The target is an acyl-CoA thioesterase from Gammaproteobacteria.

Target sequence: MTNEKPFCHLLRVRYGECDAQQVVFNSRYLDYVDVAVTEFTRALWGDYNELLKSGYDNQVVSAKVDWKASARFDDVLAIYVELQRLGNTSYTLGVDIRRRADQLALAEVSMTYVSLDARMMTKIPVPDEMRAALQKGAPGLVVDQAGVNQMGVK

Starting minibinder sequence: SEEREFKIKDNSVTVIQDGDLYQIFVVSSDGSQKLFIINLKFDDSKDLVIYADENDEVQVKVV

All the structures and binding effects described here come from computation, not from measurement.

Is predicted binding gained or reduced with Phe42Met? The binder's Phe42 sits in a loop, nestled among the target's Gln59, Val114, Leu116, Met121 and Lys123, with a backbone hydrogen bond to Lys123.

Result: Sharply reduced, in the prediction. Methionine only grazes the target's Lys123. This largely greasy patch probably suits a broad, rigid ring better than a thin, flexible chain.

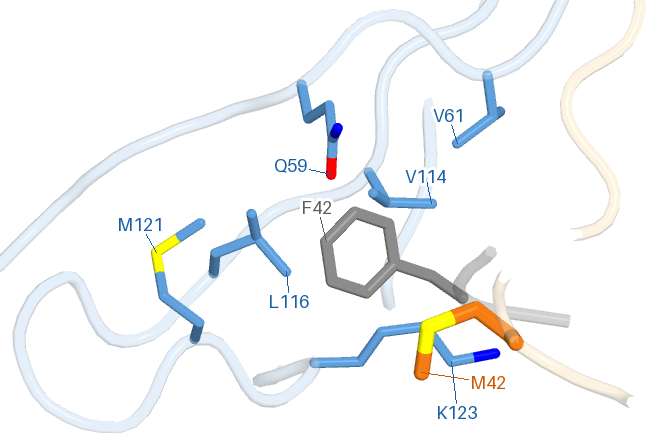
Phe42Met beside the target's Val114, Leu116, Met121 and Lys123, with the old side chain gray, the new one orange and target residues blue. The close-ups each come from a single predicted structure, whose polar contacts are dashed; the text follows the consensus of the predictions, so the two can differ.

Is the computed effect of Asp10Gly, Lys34Ser and Ile38Tyr on affinity positive, negative or null? The binder's Asp10 is in a loop with no lasting target contact. On its fourth strand, Lys34 leans on the target's Asp66, and Ile38 brushes Val61 and Ser62.

Result: Strongly negative. The model cannot place this variant on the target with confidence, and the blame cannot be divided among the replacements.

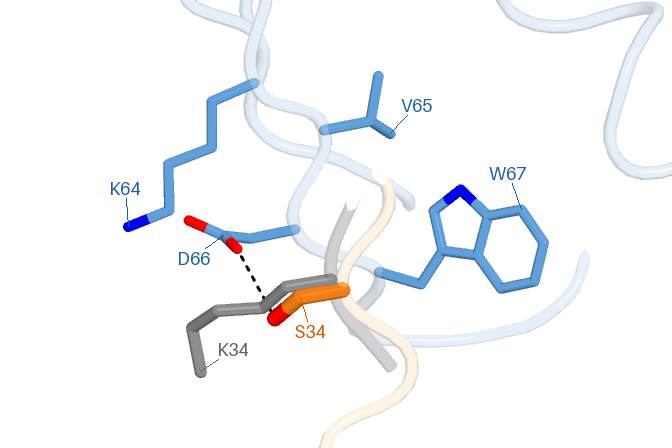
Lys34Ser near the target's Lys64, Val65, Asp66 and Trp67.

Is the Lys34Thr variant predicted to strengthen or weaken binding? Here only the lysine resting against the target's Asp66 changes.

Result: Predicted to strengthen it, and this becomes the working design. Thr34 touches the target's Lys64 and Asp66 and hydrogen-bonds to Asp66. Threonine's branched side chain favors strands, so it may steady the backbone while holding its hydroxyl near the carboxylate.

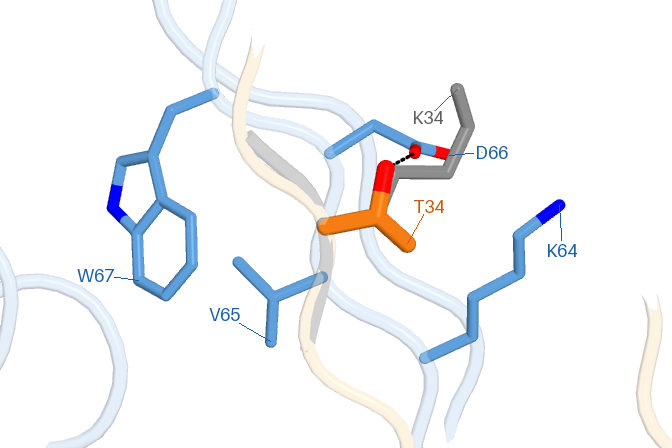
Lys34Thr near the target's Lys64, Val65, Asp66 and Trp67.

Are Asp10Gly, Leu21His and Gln23Glu tolerated without loss of predicted affinity? None of these binder positions, one in a loop and the others on the third strand, stays in touch with the target.

Result: Yes, and predicted affinity even improves, so all three join the working design. The new residues also stay clear of the target, and the binder's Asn39 loses its packing against the target's Val61. The contacts do not explain the gain.

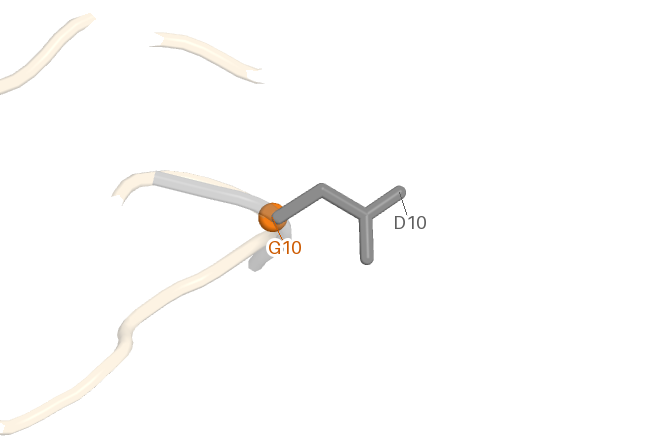
Asp10Gly, with no target residue near enough to draw.

Would you expect Ile38Tyr to help this binder engage the target? The binder's Ile38 makes only glancing contact with the target's Val61 and Ser62.

Result: No, it should hinder engagement badly. No reliable bound arrangement emerges, so there are no contacts to say why. With its present neighbors, the larger ring may be hard to accommodate.

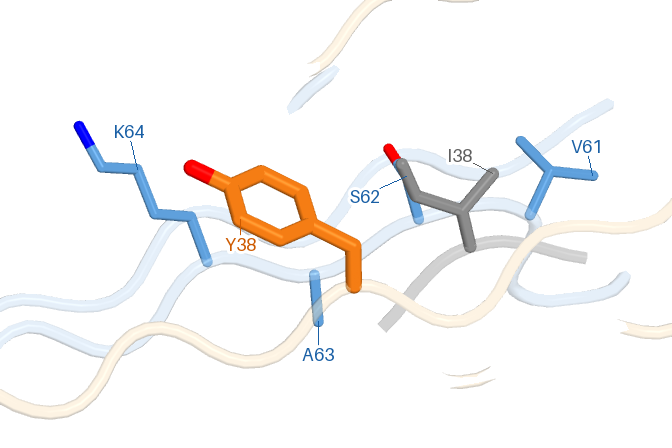
Ile38Tyr overlaid on the earlier design's pose, near the target's Val61, Ser62, Ala63 and Lys64.

Is modelled binding gained or reduced with Ile37Met, Asn39Asp and Phe42Met? The binder's Ile37 and Asn39 pair backbone to backbone with the target's Ala63 and Val61, while Phe42 covers the patch around Val114 and Leu116.

Result: Reduced, in the model. Both backbone pairings survive, and Asp39 rests against the target's Val61. Met42 keeps only the backbone bond to Lys123, so the missing ring is again a likely cause, though the other replacements may contribute.

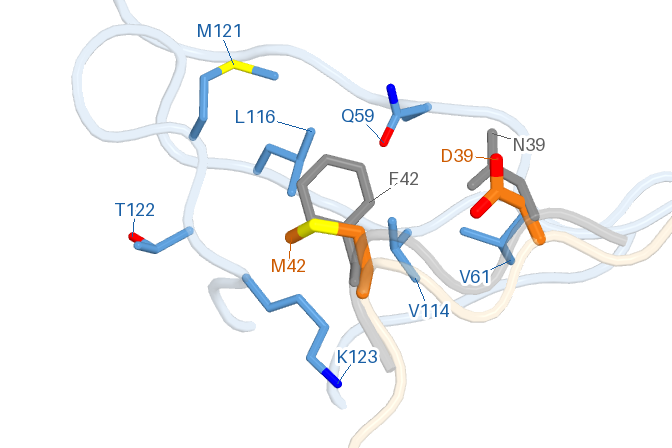
Phe42Met and Asn39Asp near the target's Val61, Val114, Leu116 and Lys123.

Is the predicted effect of Phe36Asp, Lys41Met and Phe42His positive, negative or null? The binder's Phe36 lies against the target's Lys64, Lys41 in the loop skims Gln59, and Phe42 occupies the greasy patch.

Result: Negative by a wide margin, with no trustworthy model of the complex. Trading both phenylalanines for more polar residues plausibly removes too much nonpolar surface, but their separate effects are unknown.

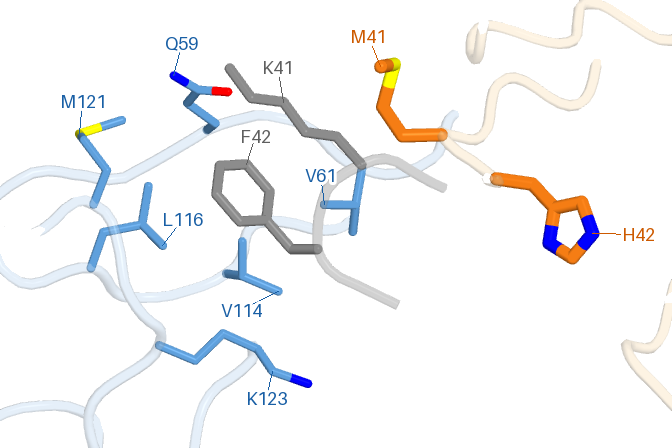
Phe42His and Lys41Met overlaid on the earlier design's pose, near the target's Gln59, Val114, Leu116 and Met121.

Are Gln33Arg, Phe36Met and Asn39Gln together predicted to strengthen or weaken binding? The binder's Gln33 hydrogen-bonds to the target's Asn26 and pairs with the backbone of Trp67. Phe36 meets the target's Lys64, and Asn39 pairs with Val61.

Result: Predicted to weaken it greatly. The binder finds no convincing position on the target. Each new side chain is long and flexible, which may unsettle the pairing strand, though no single culprit can be named.

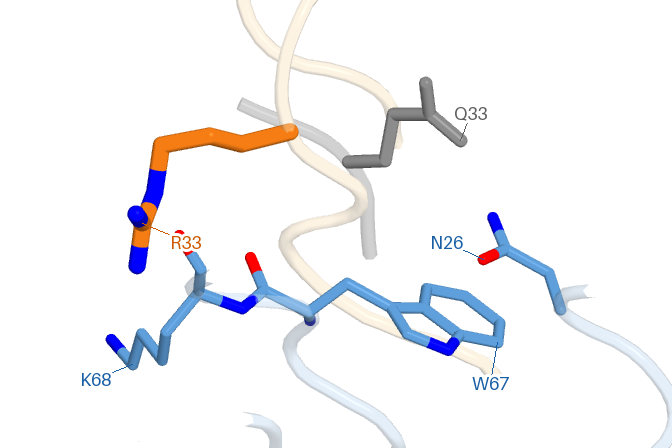
Gln33Arg overlaid on the earlier design's pose, near the target's Asn26, Trp67 and Lys68.

Are Thr34Ser, Leu35Phe and Phe36Gln tolerated without loss of computed affinity? The binder's Thr34 bonds to the target's Asp66 and, like Phe36, touches Lys64. Between them, Leu35 pairs with the backbone of the target's Val65 and presses against Trp67.

Result: No, much of the computed affinity is lost, and the placement becomes uncertain. Serine keeps a hydroxyl but lacks threonine's strand-favoring branch, and glutamine removes a ring. Either could matter, as could the added bulk at 35.

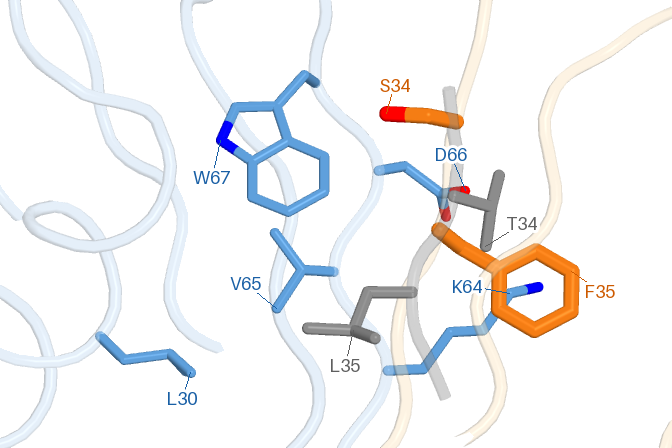
Thr34Ser and Leu35Phe overlaid on the earlier design's pose, near the target's Leu30, Lys64, Asp66 and Trp67.

Would you expect Ser12Asp to help the binder engage the target? The binder's Ser12 is on its second strand and has no persistent target contact.

Result: No, it should hinder engagement. Asp12 does not contact the target either, and the binder's Asn39 regains its packing against the target's Val61. The interface offers no explanation, though aspartate is generally a poor strand former and may strain the binder's fold.

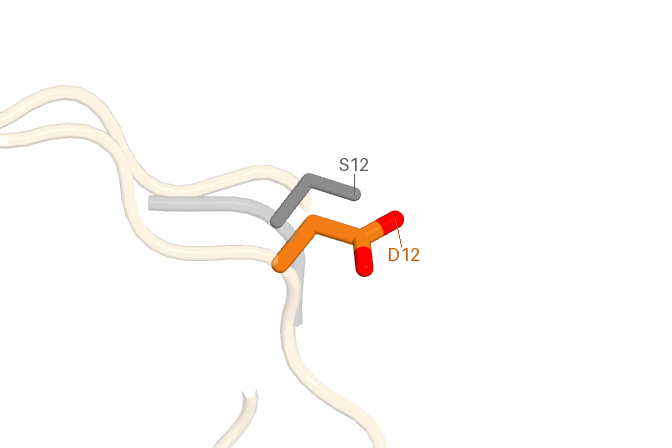
Ser12Asp, with no target residue near enough to draw.

Is predicted binding gained or reduced with Leu35Ala, Asn39Phe and Phe42Met? The binder's Leu35 meets the target's Val65 and Trp67, Asn39 pairs with Val61, and Phe42 sits on the greasy patch.

Result: Heavily reduced, by prediction. Ala35 keeps the same partners, and Phe39 adds packing against the target's Val61. Met42 reaches Gln59 and Val61 but leaves Val114, Leu116, Met121 and Lys123. A ring at 39 apparently cannot make up for what is lost elsewhere.

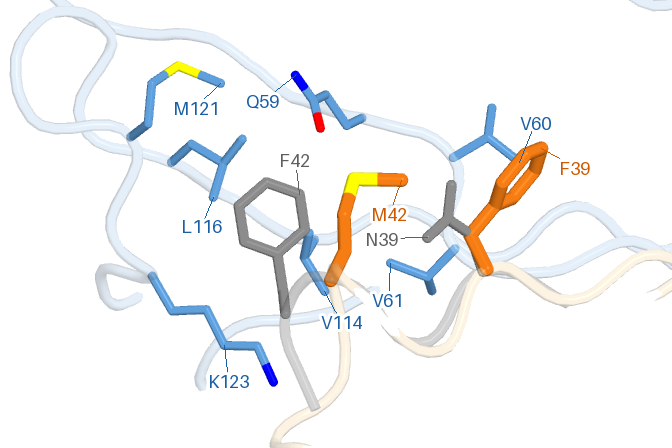
Phe42Met and Asn39Phe near the target's Gln59, Val61, Val114 and Leu116.

Is the modelled effect of Ile37Pro on affinity positive, negative or null? The binder's Ile37 lies within the fourth strand, its backbone hydrogen-bonded to the target's Ala63.

Result: Very negative. Pro37 retains a backbone bond to the target's Ala63 and also nudges against it, while the binder's Ile38 settles onto Ser62. Despite the added contact, proline has no amide hydrogen to donate and fits strands poorly, which probably compromises the pairing.

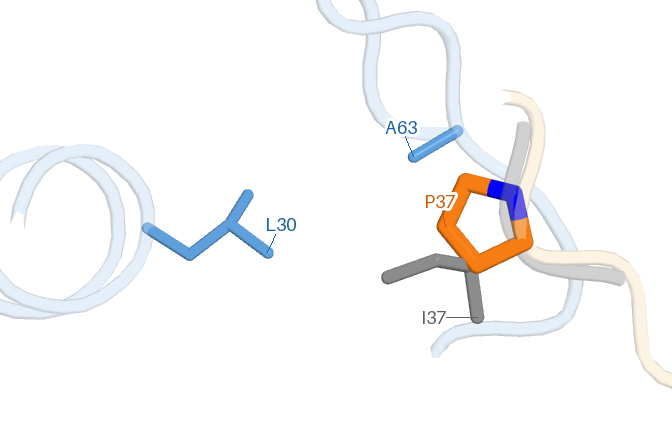
Ile37Pro near the target's Leu30 and Ala63.

Is the Ser29Pro variant predicted to strengthen or weaken binding? The binder's Ser29 is a loop residue without a regular partner on the target.

Result: Neither; predicted binding stays about the same, and the working design keeps serine. Pro29 also stays off the target. A loop outside the interface can presumably absorb proline's rigidity more easily than a paired strand can.

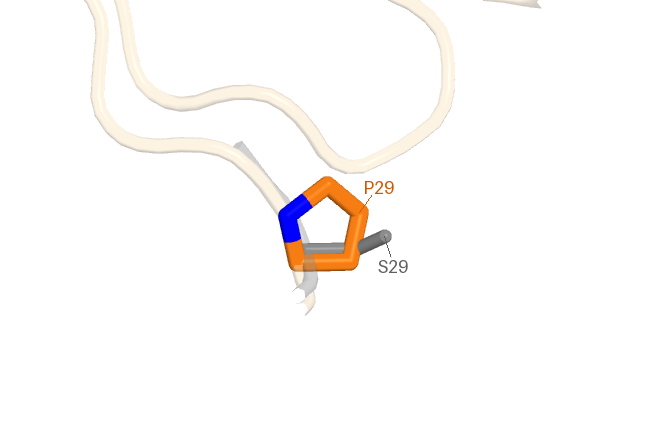
Ser29Pro, with no target residue near enough to draw.

Is Phe36Glu tolerated without loss of predicted affinity? The binder's Phe36 rests against the target's Lys64.

Result: No, predicted affinity falls steeply, and no dependable complex is found. A glutamate beside a lysine might look like a ready-made salt bridge. The outcome suggests that the ring matters more, perhaps by covering lysine's hydrocarbon stem or supporting the binder's own strand.

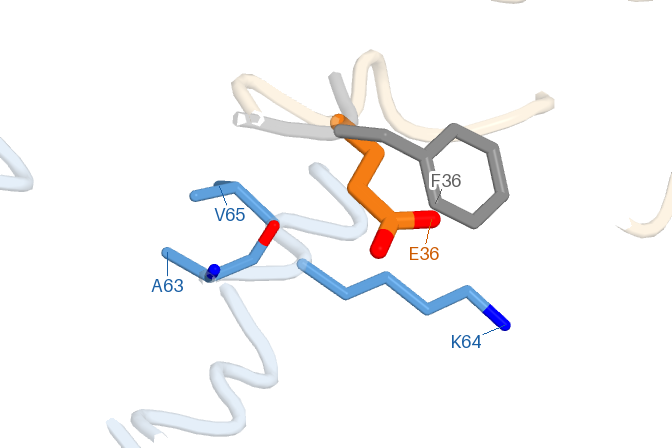
Phe36Glu overlaid on the earlier design's pose, near the target's Ala63, Lys64 and Val65.

Would you expect Gln33His, Leu35Tyr and Ile37Met to help the binder engage the target? These binder positions pair with the target's Trp67, Val65 and Ala63, respectively. Gln33 also bonds to the target's Asn26, and Leu35 leans on Trp67.

Result: No, they should hinder engagement severely. The model settles on no credible placement. Alternate strand residues point the same way, so these replacements reshape one whole face and may spoil its fit.

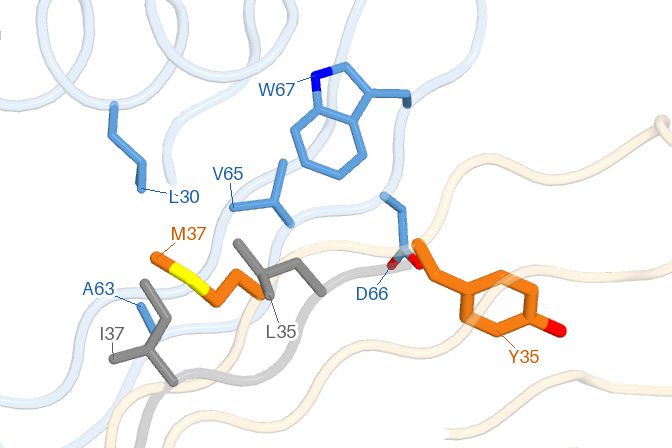
Ile37Met and Leu35Tyr overlaid on the earlier design's pose, near the target's Leu30, Ala63, Val65 and Trp67.

Is computed binding gained or reduced with Glu3Val, Ile38Tyr and Asp43Tyr? The binder's Glu3, on the first strand, and Asp43, in the loop, have no stable target contacts. Ile38 just brushes the target's Val61 and Ser62.

Result: Gained, in the computation, and all three enter the working design. Val3 stays away from the target. Tyr38 lies against the target's Ser62, while Tyr43 covers Val61 and hydrogen-bonds to Ser62. The binder's Phe42 now reaches Val61 too, and its Asp44 forms a salt bridge with the target's Lys123.

Ile38Tyr alone was strongly unfavorable, so its effect evidently depends on its companions. Tyr43 may secure the loop in a position that suits both rings, but no variant tests it separately.

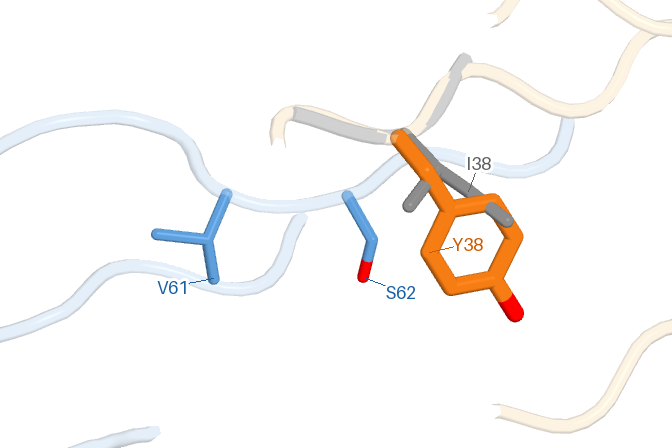
Ile38Tyr beside the target's Val61 and Ser62.

Is the predicted effect of Phe36Pro positive, negative or null? The binder's Phe36 still lies against the target's Lys64, between residues that pair with the target's backbone.

Result: Strongly negative, leaving the binder without a well-defined position. Proline removes the aromatic ring and probably distorts the strand as well.

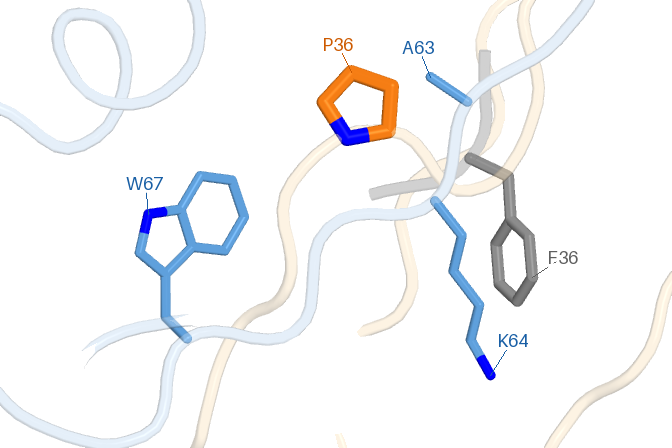
Phe36Pro overlaid on the earlier design's pose, near the target's Ala63, Lys64 and Trp67.

Are Gln33Val, Thr34Asp and Phe42Gln together predicted to strengthen or weaken binding? The binder's Gln33 bonds to the target's Asn26 and Trp67, Thr34 touches Lys64 and bonds to Asp66, and Phe42 spans the patch from Val61 to Met121.

Result: Predicted to weaken it considerably. Val33 keeps the backbone pairing and rests on the target's Trp67 but gives up Asn26. Asp34 puts a negative charge next to the target's Asp66. Gln42 holds Val61, Val114 and the backbone bond to Lys123, yet loses Gln59, Leu116 and Met121. Repulsion and thinner packing probably both contribute.

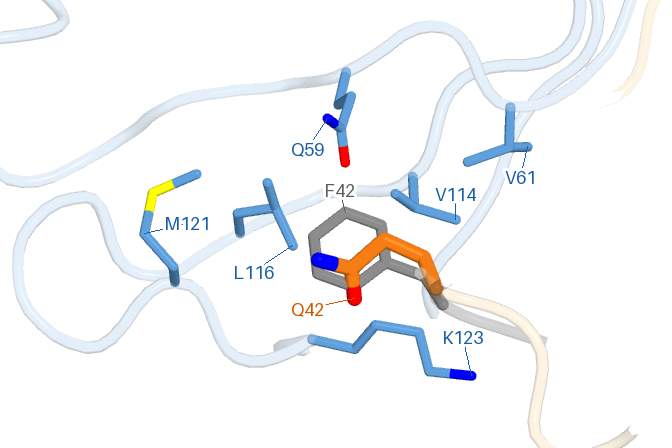
Phe42Gln near the target's Val61, Val114, Leu116, Met121 and Lys123.

Are Leu35Phe, Tyr38Arg and Tyr43Phe tolerated without loss of modelled affinity? The binder's Leu35 meets the target's Val65 and Trp67. Tyr38 lies on the target's Ser62, and Tyr43 bonds to that serine while covering Val61.

Result: No, modelled affinity drops. Phe35 keeps its backbone pairing and presses against the target's Leu30, Val65 and Trp67, while Arg38 hydrogen-bonds to Ser62 and the backbone of Ala63. The binder's Gln33 and Asn39 also gain packing, against Trp67 and Val61. However, Phe43 has no hydroxyl to offer the target's Ser62, and the salt bridge from the binder's Asp44 to Lys123 disappears. Those losses may outweigh the new contacts.

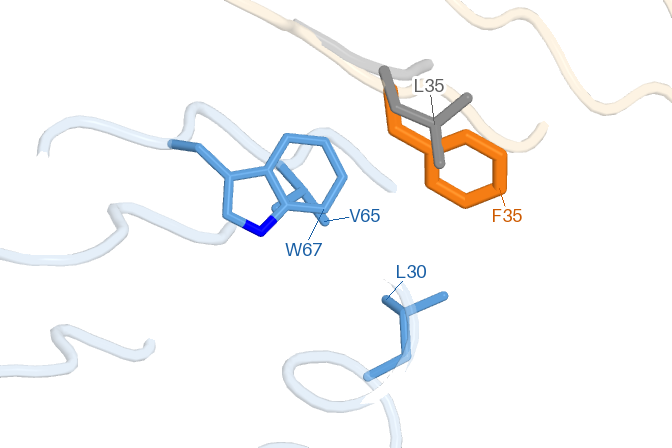
Leu35Phe near the target's Leu30, Val65 and Trp67.

The best design overall carries Glu3Val, Asp10Gly, Leu21His, Gln23Glu, Lys34Thr, Ile38Tyr and Asp43Tyr. It is predicted to bind far better than the starting design, and its interface is modelled with confidence.

Final sequence: SEVREFKIKGNSVTVIQDGDHYEIFVVSSDGSQTLFIYNLKFYDSKDLVIYADENDEVQVKVV

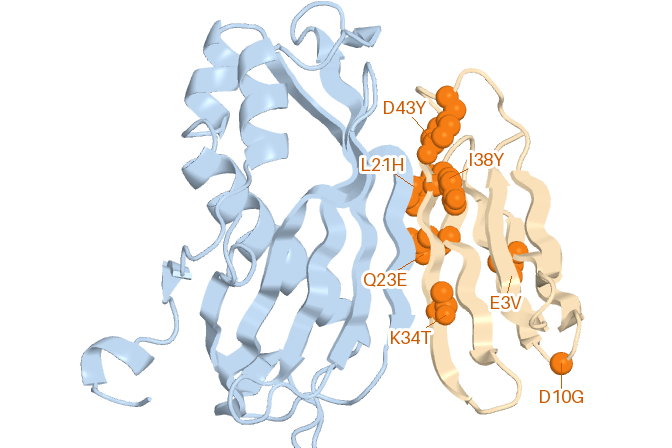
The whole final complex, with the target pale blue, the binder pale orange and side chains that differ from the start as orange spheres.

For this target, the predictions favor a binder strand whose positions 33, 35, 37 and 39 pair with the backbone of the target's Trp67, Val65, Ala63 and Val61. Along it, they favor threonine at 34 to bond with the target's Asp66 and phenylalanine at 36 against Lys64. Glutamine at 33, reaching the target's Asn26, and leucine at 35, against Trp67, are also worth keeping, though neither was replaced alone.

In the following loop, the predictions favor phenylalanine at 42 on the target's Val114, Leu116 and Met121. Tyrosines at 38 and 43 do well together around the target's Val61 and Ser62, in a design that also has valine at 3, and aspartate at 44 supplies a salt bridge to Lys123.

The predictions argue against proline in the pairing strand, an acid facing the target's Asp66, giving up the ring at 36, methionine or polar residues at 42, and tyrosine at 38 without its companions. Positions outside the interface can shift predicted binding in either direction, and extra contacts alone do not make a better design.